The target was an OsmC family protein from Actinomycetes, possibly a single domain of it. Its binding site combined an exposed strand edge with a neighboring helix rich in glycine and alanine.

Target sequence: MGVRDEVAAHYRLADGDYIPATTTLDYLVGAIAGCLAGTFGGRLAALGQSASDGALVTEATGELVVADGVIRVRSVDLRYELKIADGIDAAKVRRAHETHARFCPVAQSVKDSIEINTHLEIVTPKA

Starting binder, a 63-residue minibinder: MEKRYRIKVLIIMFSSDKDKEKAKKLAKELKKENKDAKVLLFPMFFGGNFFYMLIIITREEVN

In silico complex, binder last:
């Protein structure tokens, strides 16, 4: 794992004095997003809704702050876009979304330190 | 003002049954096309379901 962007600036590294690489903070946000998407995907599968093959697309945004001289992840906003299949009860899908974070081990492990918000957009493919 | 960045993550999931080779191919192409991004592909098991999870981690400039 490496150093880039605000981490490099925080330690006052000049451009050219390091090779930019994914930081541990990047992997932390990735792990939070992955656990949430997998948990939601599993709950969708239980309702008969596929999360695969582009049906569920997940985009997460991790905000960084400097607190007490340390760069940290302040928040993760996660946006799901779901192409809902015919015959799937959208109300059940929305309920699964509203409750899935409580079953996500990673989200539960960090919830007191990192603000996590999830949003769901359900789309119906046009005929 | 100093440049600020956000960590951006895109996740696409594939079924283990049909899509394993499709997921591997896409991961390969994304690594070739996005040298500054981190592209991860791993099998995951959640709630009795098996996925191949493709994770793309990048940065977005705010300022």
């Amino acid at each position: 794992m490496g150093v880039r962007d605000e981490v490099a600036a925080h330690y006052r590294l000049a451009d050219g004095d390091y090779i930019p690489a994914t930081t541990t903070l990047d992997y932390l946000v990735g792990a939070i997003a992955g656990c949430l998407a997998g948990t939601f995907g599993g709950r969708l599968a239980a309702l008969g809704q596929s999360a695969s093959d582009g049906a569920l697309v997940t985009e997460a945004t991790g905000e960084l702050v400097v607190a007490d001289g340390v760069i940290r992840v302040r928040s993760v906003d996660l946006r799901y876009e779901l192409k809902i299949a015919d015959g799937i009860d959208a109300a059940k899908v929305r309920r699964a979304h509203e409750t899935h974070a409580r079953f996500c081990p990673v989200a539960q492990s960090v919830k007191d330190s990192i603000e996590i918000n999830t949003h769901l957009e359900i789309v119906t493919p046009k005929a | 003002m100093e440049k600020r960045y956000r960590i951006k993550v895109l996740i696409i999931m594939f079924s283990s049954d049909k899509d394993k080779e499709k997921a591997k191919k896409l991961a390969k192409e994304l690594k070739k096309e996005n040298k500054d991004a981190k592209v991860l592909l791993f099998p995951m098991f959640f709630g009795g379901n098996f996925f191949y999870m493709l994770i793309i981690i990048t940065r977005e400039e705010v300022n």

The binder's first strand paired with that edge, while its other strands lay across the target's helices. Nothing here was made or tested; all structures and binding effects were computed.

Round 1 combined p.Tyr5Trp, p.Ile7Val, p.Met13Phe and p.Phe42Ile. Binder Tyr5 had touched target Asp5, Ile7 had sat by target Val29 and Leu64, and Met13 by Ala37 and Leu56. The set was predicted to be favorable for binding and became the baseline. In a shifted pose, Trp5 met target Leu64, Val66 and Ile71, and Phe13 added Gly38, Ala51 and Ser52, suggesting better hydrophobic burial at both ends of the strand.

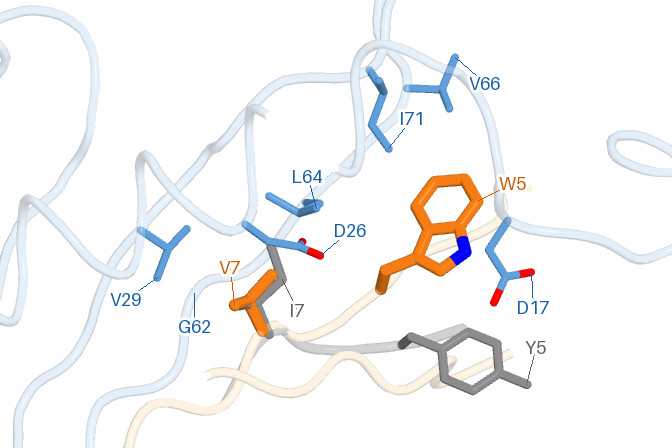
Mutations p.Ile7Val and p.Tyr5Trp near target Val29, Leu64, Val66 and Ile71, with old side chains gray, new ones orange and target residues blue. Only one of the repeated predictions is pictured each time, with dashes for its possible hydrogen bonds; only those that persist from model to model count as bonds in the text.

Round 2 brought p.Lys8His, p.Ile55Met and p.Arg59Lys. Lys8 had hydrogen-bonded to target Thr61, Ile55 had grazed Gly30, and Arg59 had paired with Asp26. Predicted affinity rose, and these mutations joined the baseline. His8 lost the hydrogen bond, but Lys59 kept the salt bridge and Met55 settled onto target Gly30, perhaps filling space that glycine left open.

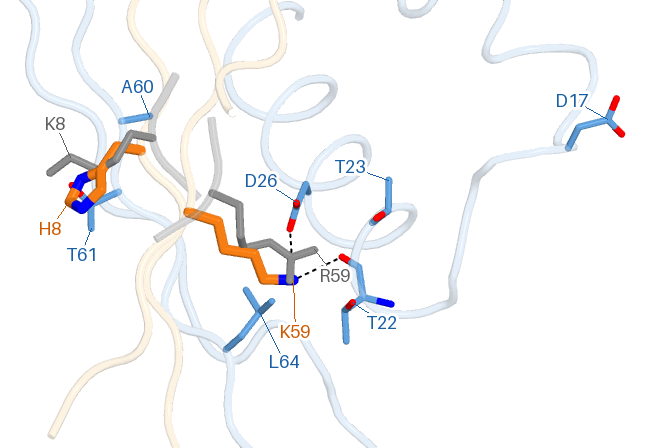
Mutations p.Arg59Lys and p.Lys8His near target Thr22, Asp26 and Thr61.

Round 3 tried p.His8Asn, p.Ser15Asn, p.Val39Asn and p.Ile57Lys. His8 had brushed target Thr61, Ser15 had bonded to Ser52, and Ile57 had rested on Tyr27. Modelled affinity dropped sharply. Lys57 paired with target Asp26, but the binder moved and its Val7 and Val9 left target Val29, apparently a poor exchange.

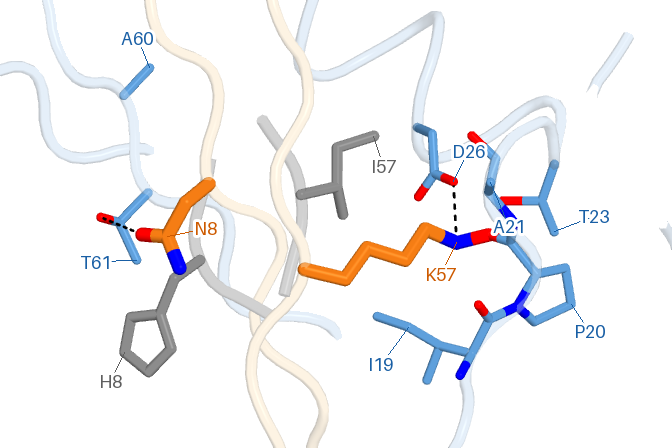
Mutations p.Ile57Lys and p.His8Asn near target Asp26 and Thr61, with the old binder overlaid on the new pose.

Round 4 made p.His8Phe, p.Ile11Thr, p.Ser15Ala and p.Val39His. Ile11 had bridged target Ala33, Ala37 and Thr58. The combination was computed to be strongly unfavorable. Thr11 hydrogen-bonded to target Thr58 but left both alanines, probably being too small and polar to cover them, and Ala15 lost the bond to target Ser52.

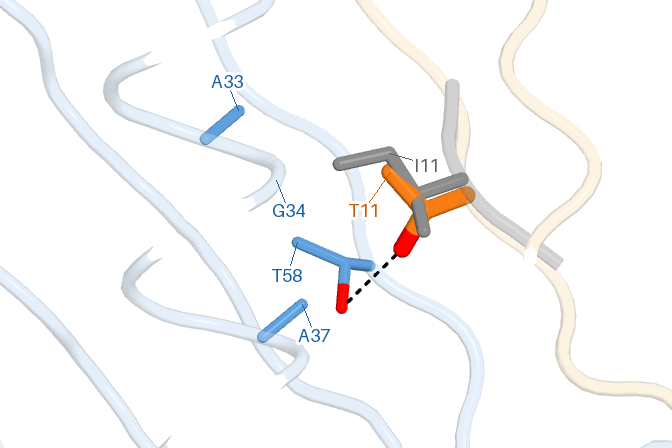
Mutation p.Ile11Thr near target Ala33, Ala37 and Thr58.

Round 5 introduced p.Arg4Trp, p.Arg6Glu, p.Val9Ile and p.Phe13Trp. Arg6 had formed a salt bridge with target Glu63, and Phe13 had nestled between Ala37 and Leu56. Expected affinity fell. Both tryptophans gained contacts, but Glu6 gave up the bridge, and placing an acid near an acid may have outweighed them.

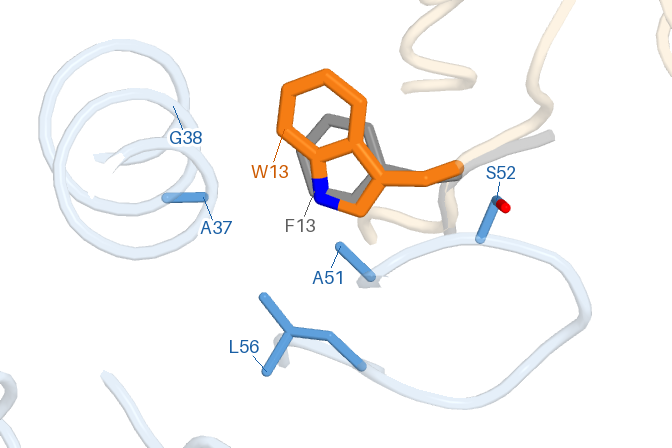
Mutation p.Phe13Trp near target Ala37, Ser52 and Leu56.

Round 6 comprised p.Arg6Tyr, p.Ala37Lys, p.Phe46Tyr and p.Ile57Tyr. Phe46 had covered target Gly41 and Gly42, while Arg6 and Ile57 held Glu63 and Tyr27. Predicted affinity decreased greatly. Tyr46 slid toward target Gly38, Tyr57 left target Tyr27, and binder Val9 lost Val29 and Ala33. The new rings may have unseated the sheet.

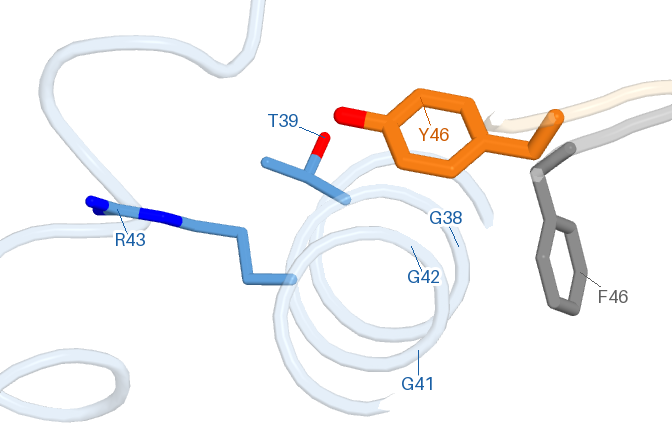
Mutation p.Phe46Tyr near target Gly38, Gly41 and Gly42.

Round 7 applied p.Phe13Leu, p.Phe14Met, p.Phe51Val and p.Lys59Glu. Phe13 and Phe51 had both touched target Ser52, and Lys59 had paired with Asp26. The set was modelled as unfavorable. Leu13 lost target Ala37, Ser52 and Leu56, and Glu59 faced Asp26 with a like charge; either could have been costly.

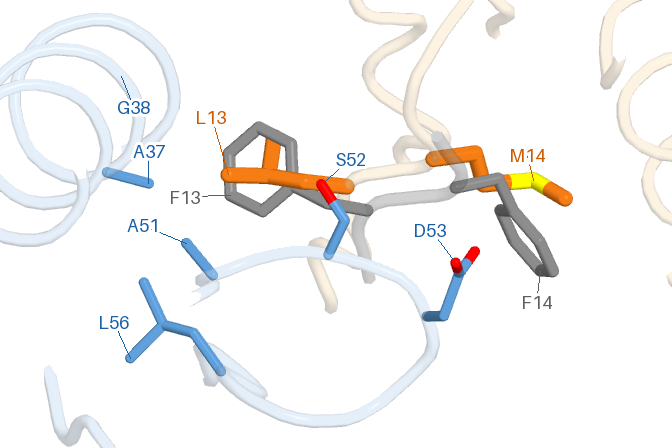
Mutations p.Phe13Leu and p.Phe14Met near target Ala51, Ser52 and Asp53.

Round 8 tested p.Leu10Phe, p.Ser15Asp, p.Leu30Thr and p.Asp36Asn. Leu10 had only skimmed target Val57 through Glu59, and Ser15 had bonded to Ser52. Computed affinity rose, giving a new baseline. Asp15 lost that bond, but Phe10 lay on target Val57 and Glu59, and binder Ile12 also reached Val57. Broader coverage of the target strand plausibly helped.

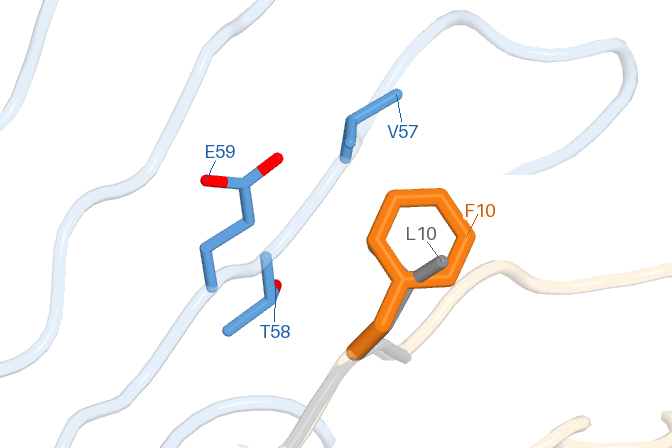
Mutation p.Leu10Phe near target Val57, Thr58 and Glu59.

Round 9 involved p.Val7Leu, p.Val39Ile, p.Leu41Tyr and p.Ile42Asn. Only Val7 had steady partners, including target Val29 and Leu64. Predicted affinity ended far below the baseline. Leu7 kept those partners, but the pose shifted and binder Val9 lost target Val29 and Gly30, as though the longer side chain propped the surfaces apart.

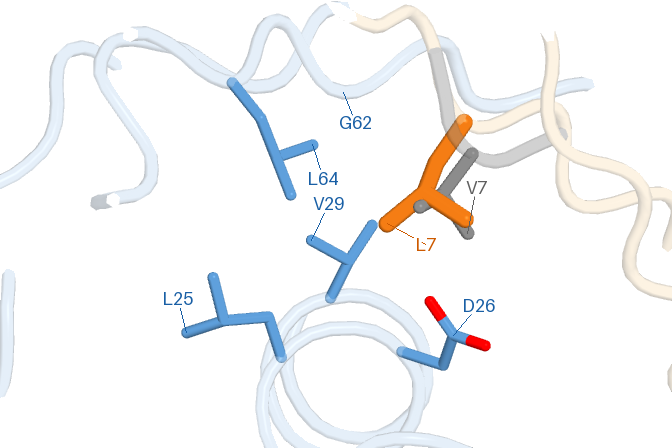
Mutation p.Val7Leu near target Asp26, Val29 and Leu64.

Round 10 combined p.Val9Ile, p.Phe10Val, p.Lys28Glu and p.Leu40Phe. Val9 had touched target Val29, Gly30 and Ala33, Phe10 had covered Val57, and Leu40 had met Tyr27. These were predicted to be unfavorable. Ile9 lost target Gly30, and both Val10 and binder Ile12 missed Val57, supporting the value of a ring at position 10.

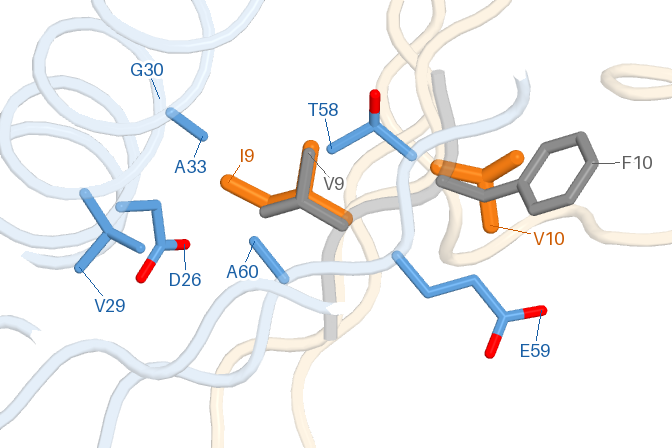
Mutations p.Val9Ile and p.Phe10Val near target Val29, Gly30, Ala33 and Glu59.

Round 11 brought p.Val7Met, p.Ile11Leu, p.Ala27Tyr and p.Met53Ser. Val7 had touched target Val29, Ile11 had reached Ala33 and Ala37, and Met53 had covered Gly34. Modelled affinity fell. Met7 added target Leu25, but binder Val9 again lost contacts, Leu11 missed both alanines and Ser53 left Gly34. Position 11 seemed to need isoleucine's shape as well as its hydrophobicity.

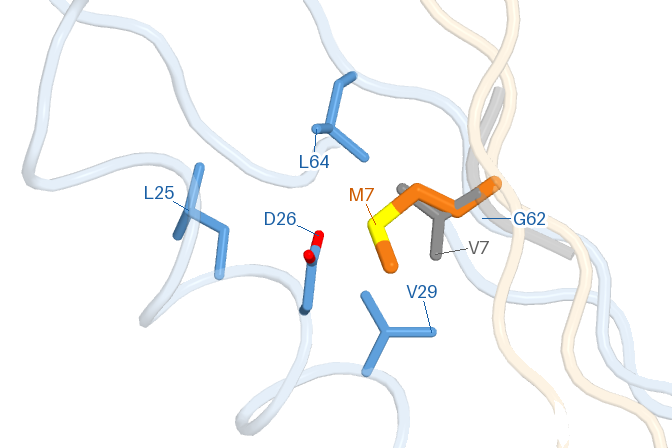
Mutation p.Val7Met near target Leu25, Val29 and Leu64.

Round 12 tried p.Phe13Tyr, p.Val39Asn, p.Leu40Met and p.Phe46Leu. Phe13 had lain against target Ala37, Leu40 against Tyr27, and Phe46 against Gly41 and Gly42. Expected affinity decreased steeply. Those contacts survived, and Tyr13 added hydrogen bonds to the target backbone, so the contacts offered little explanation.

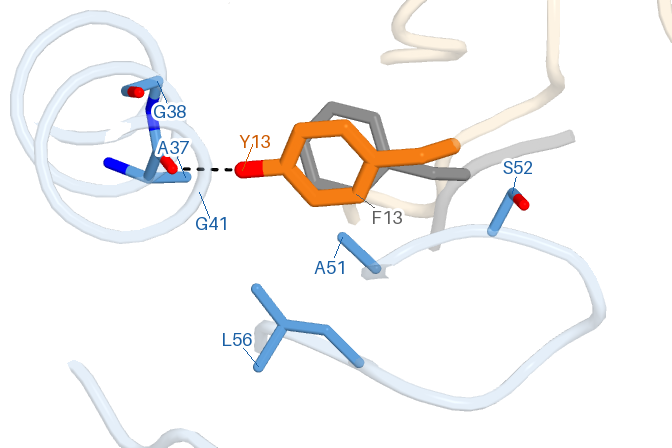
Mutation p.Phe13Tyr near target Ala37, Gly38 and Leu56.

Round 13 made p.Lys28Asp, p.Lys38Tyr and p.Lys59His. Lys38 and Lys59 had both formed salt bridges with target Asp26. The trio was computed to be unfavorable. Tyr38 hydrogen-bonded to target Thr23 and His59 to Asp26, probably weak substitutes for charge pairing.

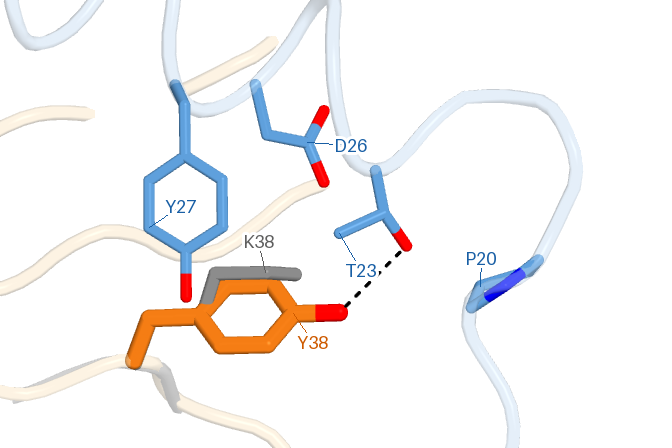
Mutation p.Lys38Tyr near target Thr23, Asp26 and Tyr27.

Round 14 introduced p.Phe14His, p.Val39Ile, p.Phe46Ile and p.Ile57Leu. Phe46 had capped target Gly41 and Gly42, and Ile57 had touched Tyr27. Predicted affinity fell heavily. Leu57 kept its partner, but Ile46 only grazed the glycines, whose exposed backbone may suit a flat ring better.

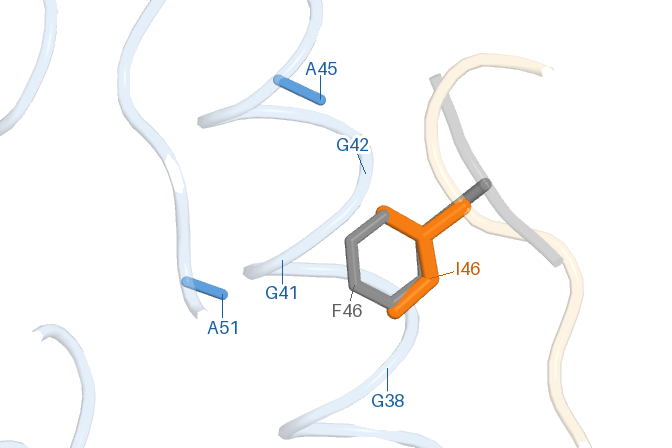
Mutation p.Phe46Ile near target Gly41, Gly42 and Ala45.

Round 15 applied p.Val7Arg, p.Val9Thr, p.Ile42Phe and p.Met55Val. The valines had shared target Val29, and Met55 had covered Gly30. Modelled affinity sank well below the baseline. The pose shifted, and although Arg7 paired with target Asp26, all three positions lost those partners. Polar groups apparently suited this nonpolar patch poorly.

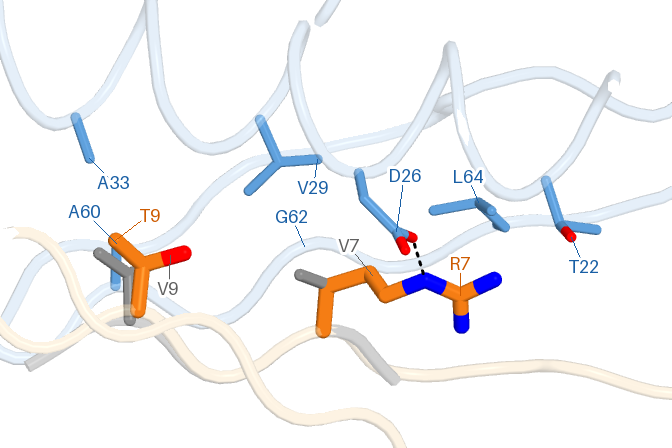
Mutations p.Val7Arg and p.Val9Thr near target Asp26, Val29 and Ala33.

Round 16 comprised p.Arg4Tyr, p.Phe10Pro, p.Lys38Leu and p.Phe46Val. The old residues had touched target Val65, Val57, Asp26 and Gly41, respectively. The set was predicted to be highly unfavorable. All four contacts faded or vanished, and proline, lacking a backbone NH, may also have distorted the pairing strand.

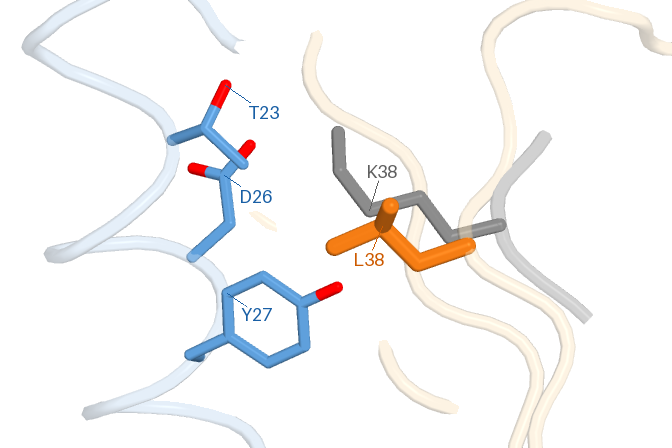
Mutation p.Lys38Leu near target Thr23, Asp26 and Tyr27.

The best design emerged from round 8, carrying the mutations of rounds 1, 2 and 8. It had a confidently modelled interface and was predicted to bind far better than the start.

Final binder: MEKRWRVHVFIIFFDSDKDKEKAKKLAKETKKENKNAKVLLIPMFFGGNFFYMLMIITKEEVN

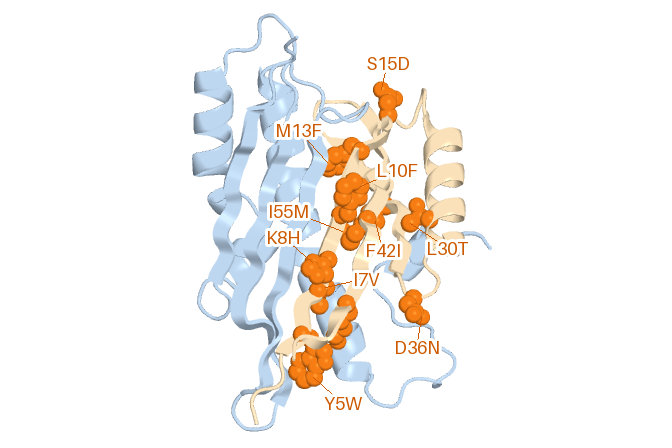
The final complex, with the target pale blue, the binder pale orange and side chains changed from the start as orange spheres.

Because mutations always came in groups, individual preferences remained inferences. The predictions favored a binder strand whose positions 5, 7, 9 and 11 made backbone hydrogen bonds with target Leu64, Gly62, Ala60 and Thr58. They favored compact valines at 7 and 9, isoleucine at 11, and rings at 5, 10 and 13, over target Val66, Val57 and Leu56 respectively. Binder Phe46, Met53 and Met55 covered the target's helical glycines, and Leu40 and Ile57 met Tyr27. Positive charge suited binder position 6, opposite target Glu63, and positions 38 and 59, opposite Asp26.

The predictions disfavored bulkier or polar residues at binder positions 7 and 9, acids facing the target's acids, and trading hydrophobic packing for an extra polar bond. Every variant replacing binder Phe46, Ile57 or Val39 was predicted to bind much more weakly, although Val39 had no steady target contact and may instead have supported the fold.